# Substitutions in an antibody Fv against a Shewanella KfrA protein

The target is a KfrA N-terminal DNA-binding domain-containing protein from Shewanella.

Target sequence: MRPIDHVLAAAKGIALKGQKPNVALIKSRVGANVPMPVIVQGIREFNAMSEEEWRGIEDSQPQAISKDKSAGVSLEALSKQVNAMQEYISQLESRISQLETQANKSE

Starting Fv, numbered sequentially along each chain: VH: EVQLLESGGGLVQPGGSLRLSCAASGFSISDVVMSWVRQAPGKGLEWVSAINGETGSTYYADSVKGRFTISRDNSKNTLYLQMNSLRAEDTAVYYCAKQDGLLNALDFWGQGTLVTVSS VL: DIQMTQSPSSLSASVGDRVTITCRASQSIDLSLNWYQQKPGKAPKLLIYAADELQSGVPSRFSGSGSGTDFTLTISSLQPEDFATYYCQQSDDGVSTFGQGTKVEIK

Predicted complex (target, then binder):
């Protein structure tokens, strides 16, 4: 399952209890392994669904939140996530360098 | 830009009534939970009431239940607190605050309006 | 009917000190704990939500930790602008409860 699928399943469980999904509730259920952008996106996608749509979400089996069992998130999935973060960091560094150049230096 | 502007505070005798207003801009009060939080002079924060802008559901602290009524006018983007049967212990600065649904936290607050209940 | 108890009620500290404030819930609230700063004559300002997530624009010297019943706000190196009163808050279903506050004063 993709990380966002775990967020959607957690959101369904929260809604079935009559609560509205939020960062605290989702994070307590999916754990620290799910990045904040994925949590936020999952909540937004869930809130855009009709009740019929989100009641159809496949129930997630709880994955053990484990420092020792991060391989339960497949190694390939984790590697892809790390690569995406590195690419985003690289984009941010490039933007910062451009802004610094524009502001003060080799103009 | 989110702004919240409270008004309607003042001096009132015990047993009297007062209506507070909170004019909101930069967002729609129909999309969020809006809250009233009060602070008695020299004291801590006390949650008073909330209204869910989407559902219209209302919530009250036990200390004000039956005496205070939270309401809104979506066309004016304005939140209200009708306070009846006022008591000396209701003396406080009353803040209006916006609850972000994602954060489940009061991310924007007004400057507050003072209500003094004294004979 | 959740009670939130902060400690200490007040403390004195010097610029540069590490400051720790605790908040205890009468029953488990998982991660549903927020921290606010209030300066005299001003409205409160959100610092931390979901126990440990820093609000946008809040300096990184502020951090939160804890889950369940015991939570901590830490200021790693106290600055002159940090002398204020700090409140924890439990938020649930539109109903919320504040701790009684912790006043941080200059020594």
């Amino acid at each position: 399952m993709r990380p966002i699928d775990h967020v959607l399943a957690a959101a369904k469980g929260i809604a079935l209890k009559g609560q509205k999904p939020n960062v605290a509730l989702i994070k307590s259920r999916v754990g620290a392994n799910v990045p904040m952008p994925v949590i936020v996106q999952g909540i937004r996608e869930f809130n855009a669904m009709s009740e019929e749509e989100w009641r159809g979400i496949e129930d997630s089996q709880p994955q053990a939140i484990s420092k020792d069992k991060s391989a339960g998130v497949s190694l390939e999935a984790l590697s892809k996530q790390v690569n995406a973060m590195q690419e985003y960091i690289s984009q941010l560094e490039s933007r910062i360098s451009q802004l610094e150049t524009q502001a003060n230096k080799s103009e | 830009e989110v702004q919240l502007l409270e008004s309607g505070g003042g001096l009132v005798q015990p047993g009297g009534s007062l209506r507070l207003s909170c004019a909101a801009s930069g967002f729609s009060i129909s999309d969020v939970v809006m809250s009233w939080v009060r602070q008695a002079p020299g004291k801590g924060l006390e949650w008073v009431s909330a209204i869910n802008g989407e559902t219209g559901s209302t919530y009250y602290a036990d200390s004000v239940k039956g005496r205070f009524t939270i309401s809104r006018d979506n066309s004016k983007n304005t939140l209200y607190l009708q306070m009846n049967s006022l008591r000396a212990e209701d003396t406080a600065v009353y803040y209006c605050a916006k609850q972000d649904g994602l954060l489940n936290a009061l991310d924007f607050w007004g400057q507050g309006t003072l209500v003094t209940v004294s004979s | 009917d959740i009670q939130m108890t902060q400690s200490p009620s007040s403390l004195s500290a010097s610029v540069g000190d590490r400051v720790t404030i605790t908040c205890r819930a009468s029953q488990s609230i998982d991660l549903s704990l927020n921290w606010y700063q209030q300066k005299p004559g001003k409205a409160p300002k959100l610092l931390i939500y979901a126990a440990d997530e820093l609000q946008s624009g809040v300096p990184s010297r502020f951090s939160g930790s804890g889950s369940g019943t015991d939570f901590t706000l830490t200021i790693s190196s106290l600055q002159p602008e940090d002398f204020a009163t700090y409140y924890c808050q439990q938020s649930d279903d539109g109903v919320s409860t504040f701790g009684q506050g912790t006043k941080v004063e200059i020594k």

Every structure and effect described here is computed rather than measured.

## Heavy Gln102 with light Asn32, Asp53 and Ser93

The first design puts glutamine in place of heavy Leu102, and asparagine, aspartate and serine in place of light Ser32, Glu53 and Asp93. It is predicted to associate far less readily than the incumbent, the best design so far. Leu102 lies against target Val23, Val40 and Ile43, while Glu53 pairs with target Lys27. Polar glutamine and shorter aspartate may suit these sites poorly, but no reliable pose emerges.

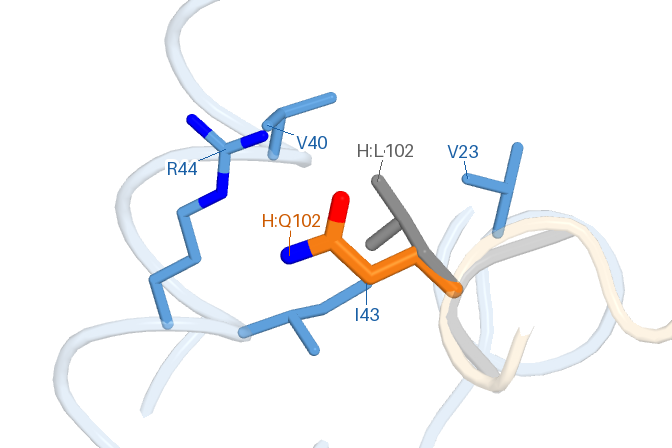
Glutamine (orange) in place of heavy Leu102 (gray), overlaid on the earlier pose, with target Val23, Val40, Ile43 and Arg44 (blue). Dashes in these pictures mark polar contacts in a single prediction; the description keeps to bonds found in a majority of the models.

## Light Ala31 and Asn49

With alanine and asparagine in place of light Leu31 and Tyr49, predicted binding falls far below the incumbent's. Leu31 covers target Ala24, Lys27 and Ser28, and framework Tyr49 meets target Val23. Smaller residues plausibly surrender this packing, although the variant's placement is uncertain.

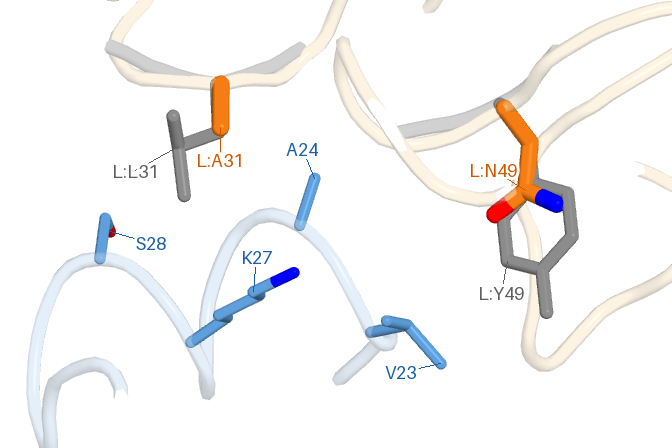
Light Ala31 and Asn49, overlaid on the earlier pose, near target Val23, Ala24 and Lys27.

## Heavy Tyr102 and Leu104 with light Arg30 and Asp53

Tyrosine and leucine in place of heavy Leu102 and Asn104, with arginine and aspartate in place of light Asp30 and Glu53, lose heavily on predicted binding. Asn104 originally rests on target Asn22, and Asp30 grazes target Ser28. Arginine might be repelled by nearby target Lys27 and Arg29, but there is no dependable structure to check.

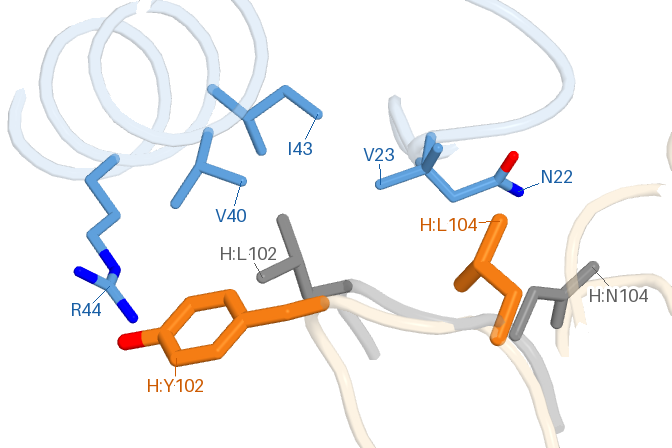
Heavy Tyr102 and Leu104, overlaid on the earlier pose, near target Asn22, Val23 and Ile43.

## Heavy Phe102 and Val104 with light Lys32 and Pro53

The computed outcome of phenylalanine and valine in place of heavy Leu102 and Asn104, with lysine and proline in place of light Ser32 and Glu53, is a large loss. The complex is unresolved, but proline cannot keep the salt bridge to target Lys27, and lysine brings positive charge toward an already basic surface.

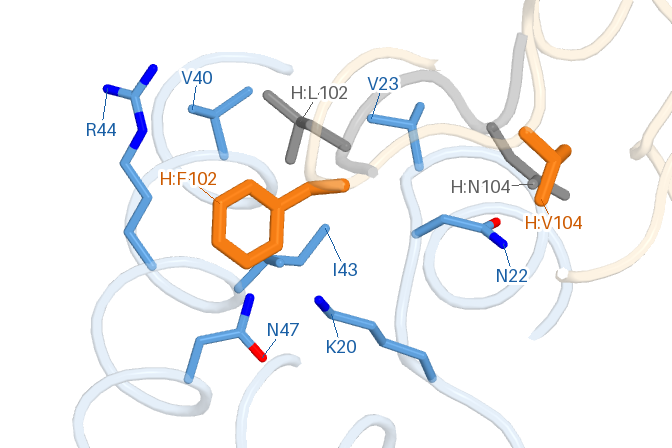
Heavy Phe102 and Val104, overlaid on the earlier pose, near target Asn22, Val23 and Val40.

## Light Phe31 and Met32

In predicted binding, phenylalanine and methionine in place of light Leu31 and Ser32 are a large step backward. Phe31 keeps leucine's contacts and adds target Ala32, while Met32 settles against target Ala24. Heavy Leu102, however, loses target Val40, suggesting that bulk in CDR-L1 can disturb the seating of CDR-H3.

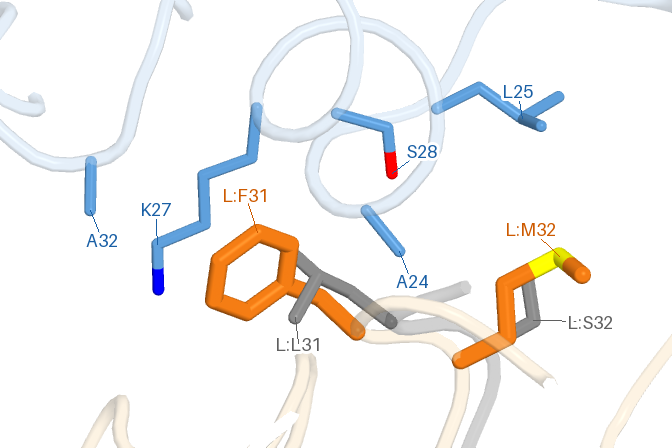
Light Phe31 and Met32 with target Ala24, Lys27, Ser28 and Ala32.

## Heavy Tyr102 with light Tyr31

The design with tyrosine in place of both heavy Leu102 and light Leu31 is expected to associate much less readily. Tyr31 preserves the old contacts. Tyr102 retains leucine's backbone hydrogen bond to target Val23 but packs only against target Ile43, so the ring may fit this hydrophobic patch badly.

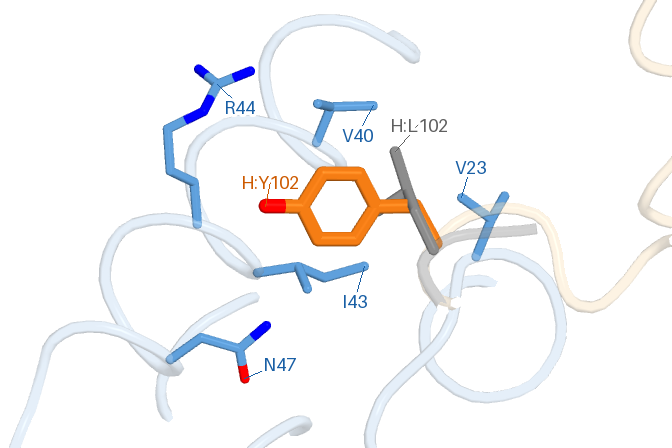
Heavy Tyr102 with target Val23, Val40 and Ile43.

## Heavy Gln102 with light Val31

With glutamine in place of heavy Leu102 and valine in place of light Leu31, the binder is predicted to underperform the incumbent severely. Gln102 hydrogen-bonds to the backbone of target Val40 but stops packing against it and Val23. Val31 reaches only target Ala24. The added bond apparently cannot repay the lost packing.

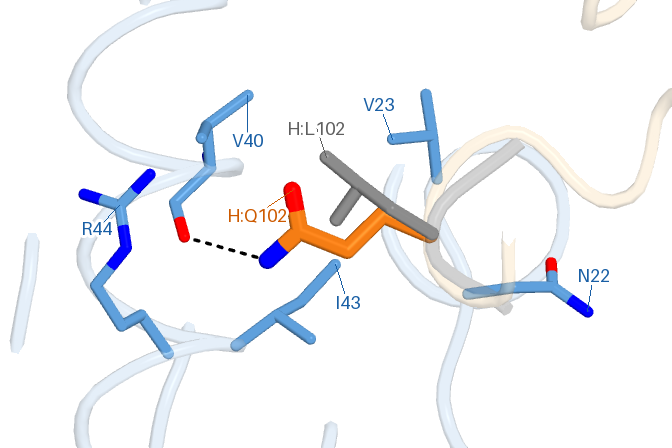
Heavy Gln102 with target Val23, Val40 and Ile43.

## Heavy Phe102 with light Trp49

Phenylalanine in place of heavy Leu102 and tryptophan in place of light Tyr49 lose by a wide margin on modelled binding. Both original residues touch target Val23. Larger rings could crowd it, though no trustworthy pose confirms this.

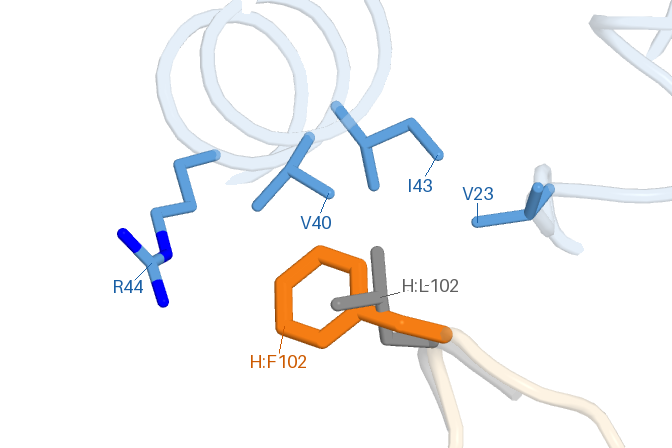
Heavy Phe102 with target Val23, Val40, Ile43 and Arg44.

## Light Ile52 and Glu93

The predicted result of isoleucine and glutamate in place of light Asp52 and Asp93 is a loss. Ile52 touches target Lys27 but forfeits aspartate's salt bridge, the likeliest cost. Glu93 also gives up a faint contact with target Gln19, and light Leu31 leaves target Ser28.

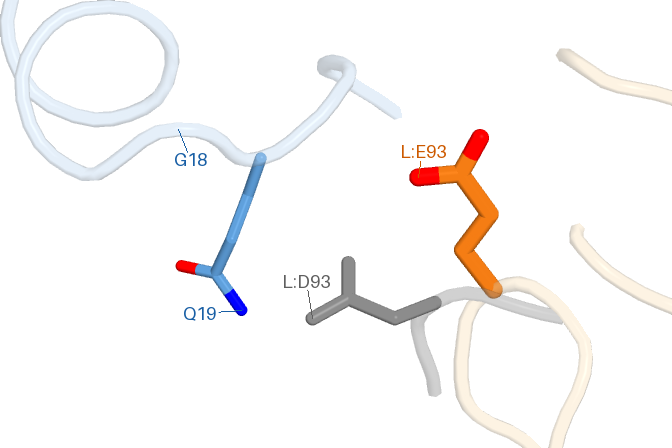
Light Glu93 with target Gly18 and Gln19.

## Heavy Tyr104 with light Leu92

Tyrosine in place of heavy Asn104 and leucine in place of light Asp92 are a major setback for computed binding. Tyr104 still meets target Asn22, and Leu92 newly brushes target Leu25. Heavy Leu102 loses its packing against target Val23 and Val40, perhaps because the neighbouring ring shifts the loop.

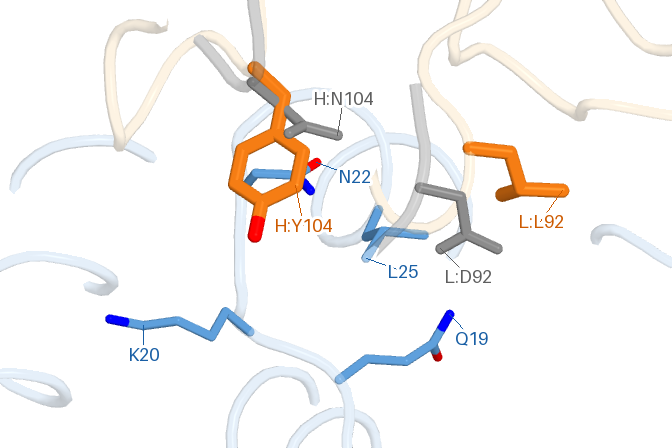
Heavy Tyr104 and light Leu92 with target Asn22 and Leu25.

## Light Phe32 and Trp49

The design with phenylalanine and tryptophan in place of light Ser32 and Tyr49 is predicted to associate far less readily. Ser32 skims target Ala24 and Leu25, beside the Val23 that Tyr49 contacts. This helix may lack room for larger rings, but the new arrangement is undetermined.

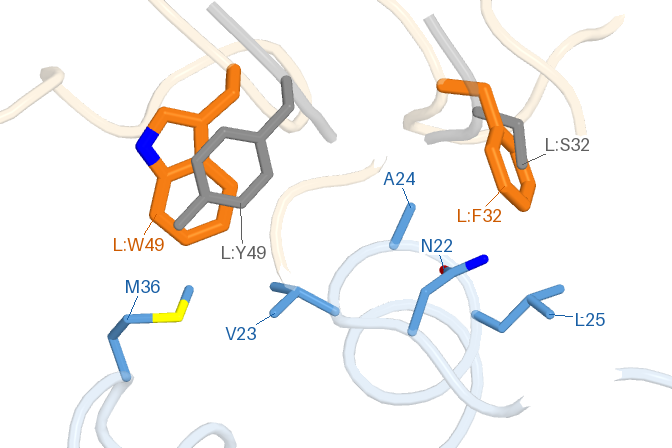
Light Phe32 and Trp49 with target Val23, Ala24 and Leu25.

## Heavy Ile102 and Ile103

With isoleucine in place of both heavy Leu102 and Leu103, the design is predicted to outbind the incumbent, and both substitutions carry forward. Ile102 keeps the backbone bond to target Val23 and the packing against Val40 and Ile43, while trading side-chain contact with Val23 for target Arg44. Ile103 newly grazes Val23. Branching nearer the backbone may fit the patch better, though neither substitution is tested alone.

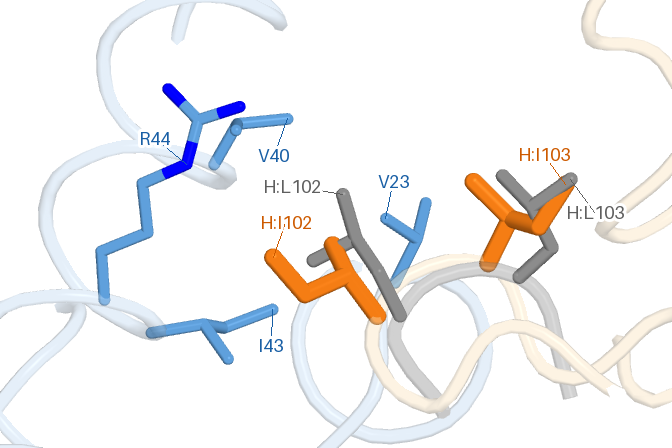
Heavy Ile102 and Ile103 with target Val23, Val40, Ile43 and Arg44.

## Light Met32, Ser49, Phe50 and Glu52

Methionine, serine, phenylalanine and glutamate in place of light Ser32, Tyr49, Ala50 and Asp52 lose badly on predicted binding. No credible pose results. Ala50 sits against target Ala24, where a ring could clash, and serine probably cannot reach target Val23 as tyrosine does.

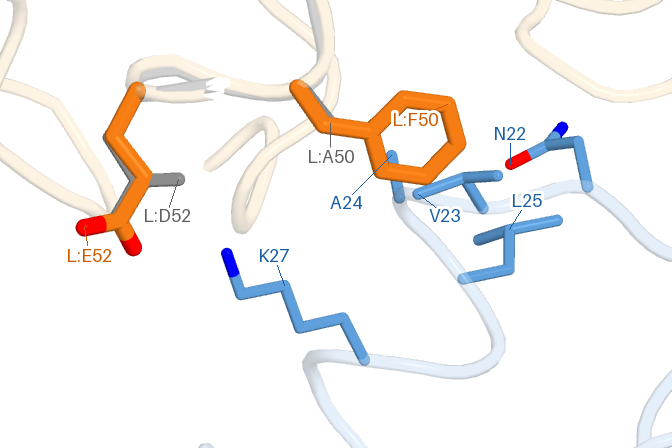
Light Phe50 and Glu52, overlaid on the earlier pose, near target Ala24 and Lys27.

## Heavy Leu99 with light Glu30

The computed outcome of leucine in place of heavy Gln99 and glutamate in place of light Asp30 is an improvement, and this design becomes the incumbent. Whereas Asp30 only skims target Ser28, Glu30, one methylene longer, forms a salt bridge with target Arg29. That plausibly explains the gain, although heavy position 99, without steady target contact before or after, could contribute indirectly.

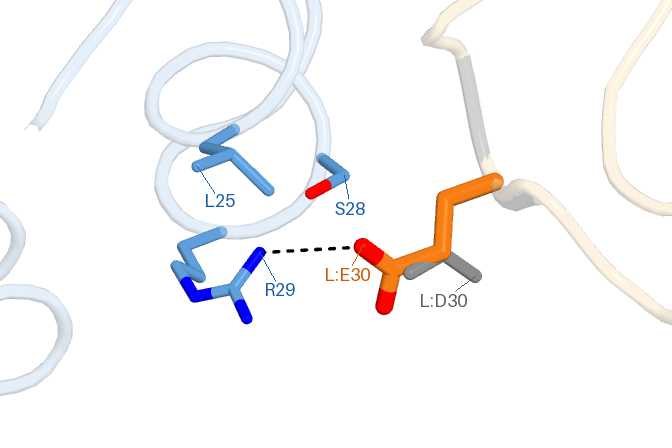
Light Glu30 with target Leu25, Ser28 and Arg29.

## Heavy Glu101 with light Gly31, Gln32 and Asn91

In predicted binding, glutamate in place of heavy Gly101, with glycine, glutamine and asparagine in place of light Leu31, Ser32 and Ser91, improves on the incumbent. All four are kept.

Gly101 only brushes target Pro21 and Asn22, whereas Glu101 forms a salt bridge with Lys20 in the same target loop. Gln32 reaches beyond serine to hydrogen-bond with target Asn22 and lie against Ala24 and Leu25, and light Glu30 now meets Leu25 too. These gains seem to outweigh the packing given up by Gly31 and by light Tyr49, which leaves target Val23. Asn91, like serine, makes no steady contact.

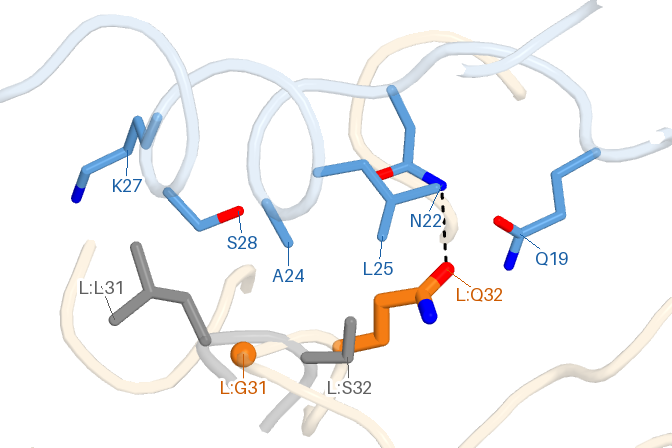
Light Gln32 and Gly31 with target Asn22, Ala24, Leu25 and Lys27.

## Light Asn32 and Tyr53

The design with asparagine and tyrosine in place of light Gln32 and Glu53 is expected to associate about as readily as the incumbent, which stays. Asn32 keeps the bond to target Asn22 but loses Leu25. Tyr53 sacrifices a salt bridge, retains packing against target Lys27 and Met36, and adds Val23, while the backbone of light Ala50 gains a hydrogen bond to Lys27. The changes may simply cancel.

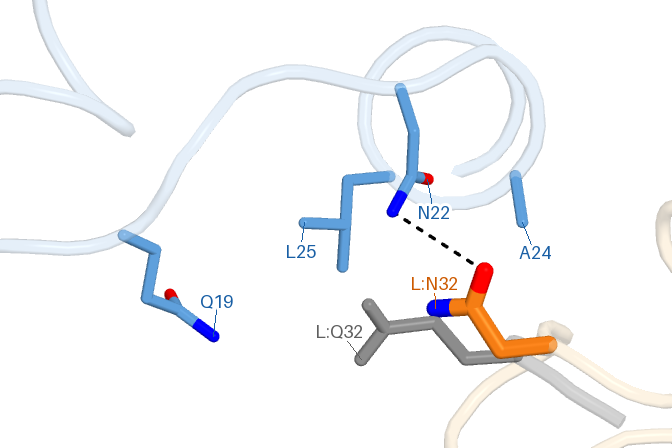
Light Asn32 with target Asn22, Ala24 and Leu25.

## Heavy Leu103 with light Val32, Glu50 and Phe53

With leucine in place of heavy Ile103, and valine, glutamate and phenylalanine in place of light Gln32, Ala50 and Glu53, modelled binding drops sharply. Valine cannot reproduce glutamine's bond to target Asn22, and Glu50 might press a charge against target Ala24. Without a convincing pose, both explanations remain tentative.

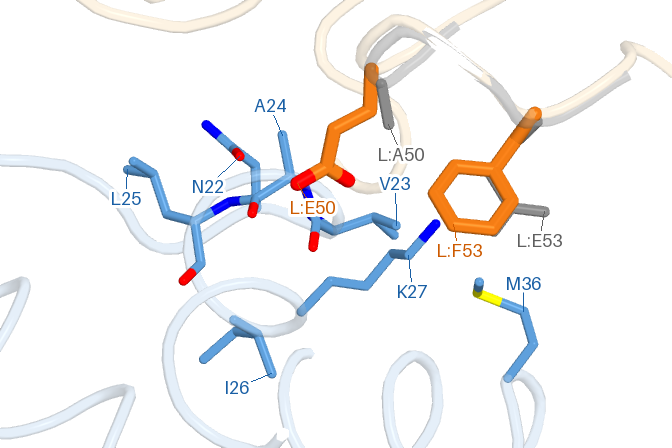
Light Phe53 and Glu50, overlaid on the earlier pose, near target Ala24, Lys27 and Met36.

## Heavy Ser104 with light Val50

Serine in place of heavy Asn104 and valine in place of light Ala50 lose heavily on predicted binding. Ser104 no longer reaches target Asn22, while Val50 touches target Val23 as well as Ala24. Light Glu30 loses target Leu25 and Arg29, and light Gln32 loses its bond to Asn22, suggesting that the interface shifts.

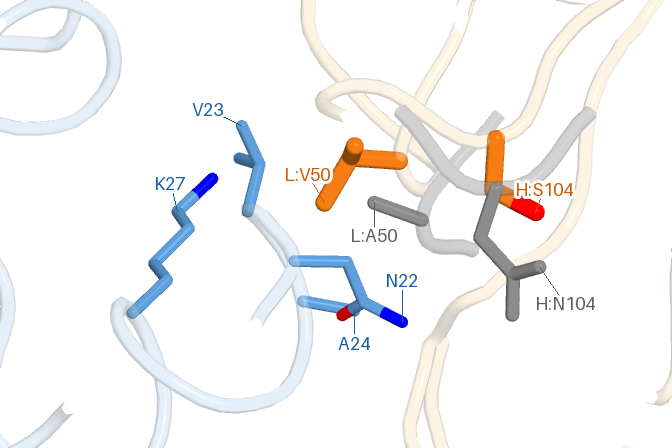
Light Val50 and heavy Ser104 with target Asn22, Val23 and Ala24.

## The final design and the target's preferences

The best design combines heavy Leu99, Glu101, Ile102 and Ile103 with light Glu30, Gly31, Gln32 and Asn91. It is predicted to bind far better than the starting Fv, through a confidently modelled interface.

Final sequence: VH: EVQLLESGGGLVQPGGSLRLSCAASGFSISDVVMSWVRQAPGKGLEWVSAINGETGSTYYADSVKGRFTISRDNSKNTLYLQMNSLRAEDTAVYYCAKLDEIINALDFWGQGTLVTVSS VL: DIQMTQSPSSLSASVGDRVTITCRASQSIEGQLNWYQQKPGKAPKLLIYAADELQSGVPSRFSGSGSGTDFTLTISSLQPEDFATYYCQQNDDGVSTFGQGTKVEIK

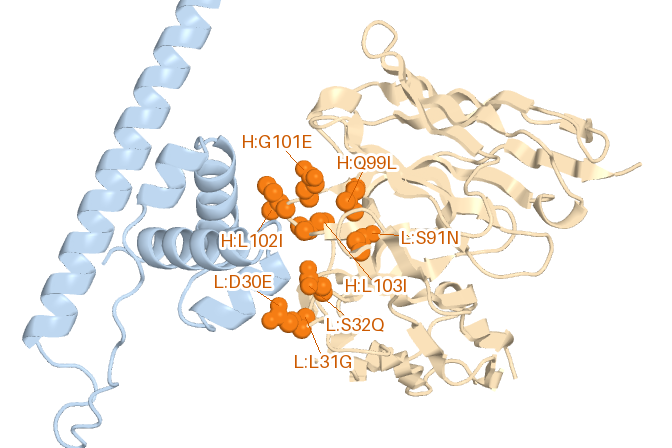
The final complex, with the target pale blue, the binder pale orange and the substituted side chains as orange spheres.

The predictions favor a branched aliphatic residue at heavy 102, packed against target Val40 and Ile43 and bonded through its backbone to Val23. They also favor acids facing the target's basic residues: heavy Glu101 for Lys20, light Glu30 for Arg29, and light Asp52 and Glu53 for Lys27, although light Tyr53 is tolerated alongside light Asn32. Amides at heavy 104 and light 32 suit target Asn22, and a small alanine at light 50 suits target Ala24.

Because the substitutions come in combinations, the cautions are inferences. The predictions disfavor aromatic residues or glutamine at heavy 102, hydrophobic residues at light 32, enlargement of light 50 and removal of the acid at light 52.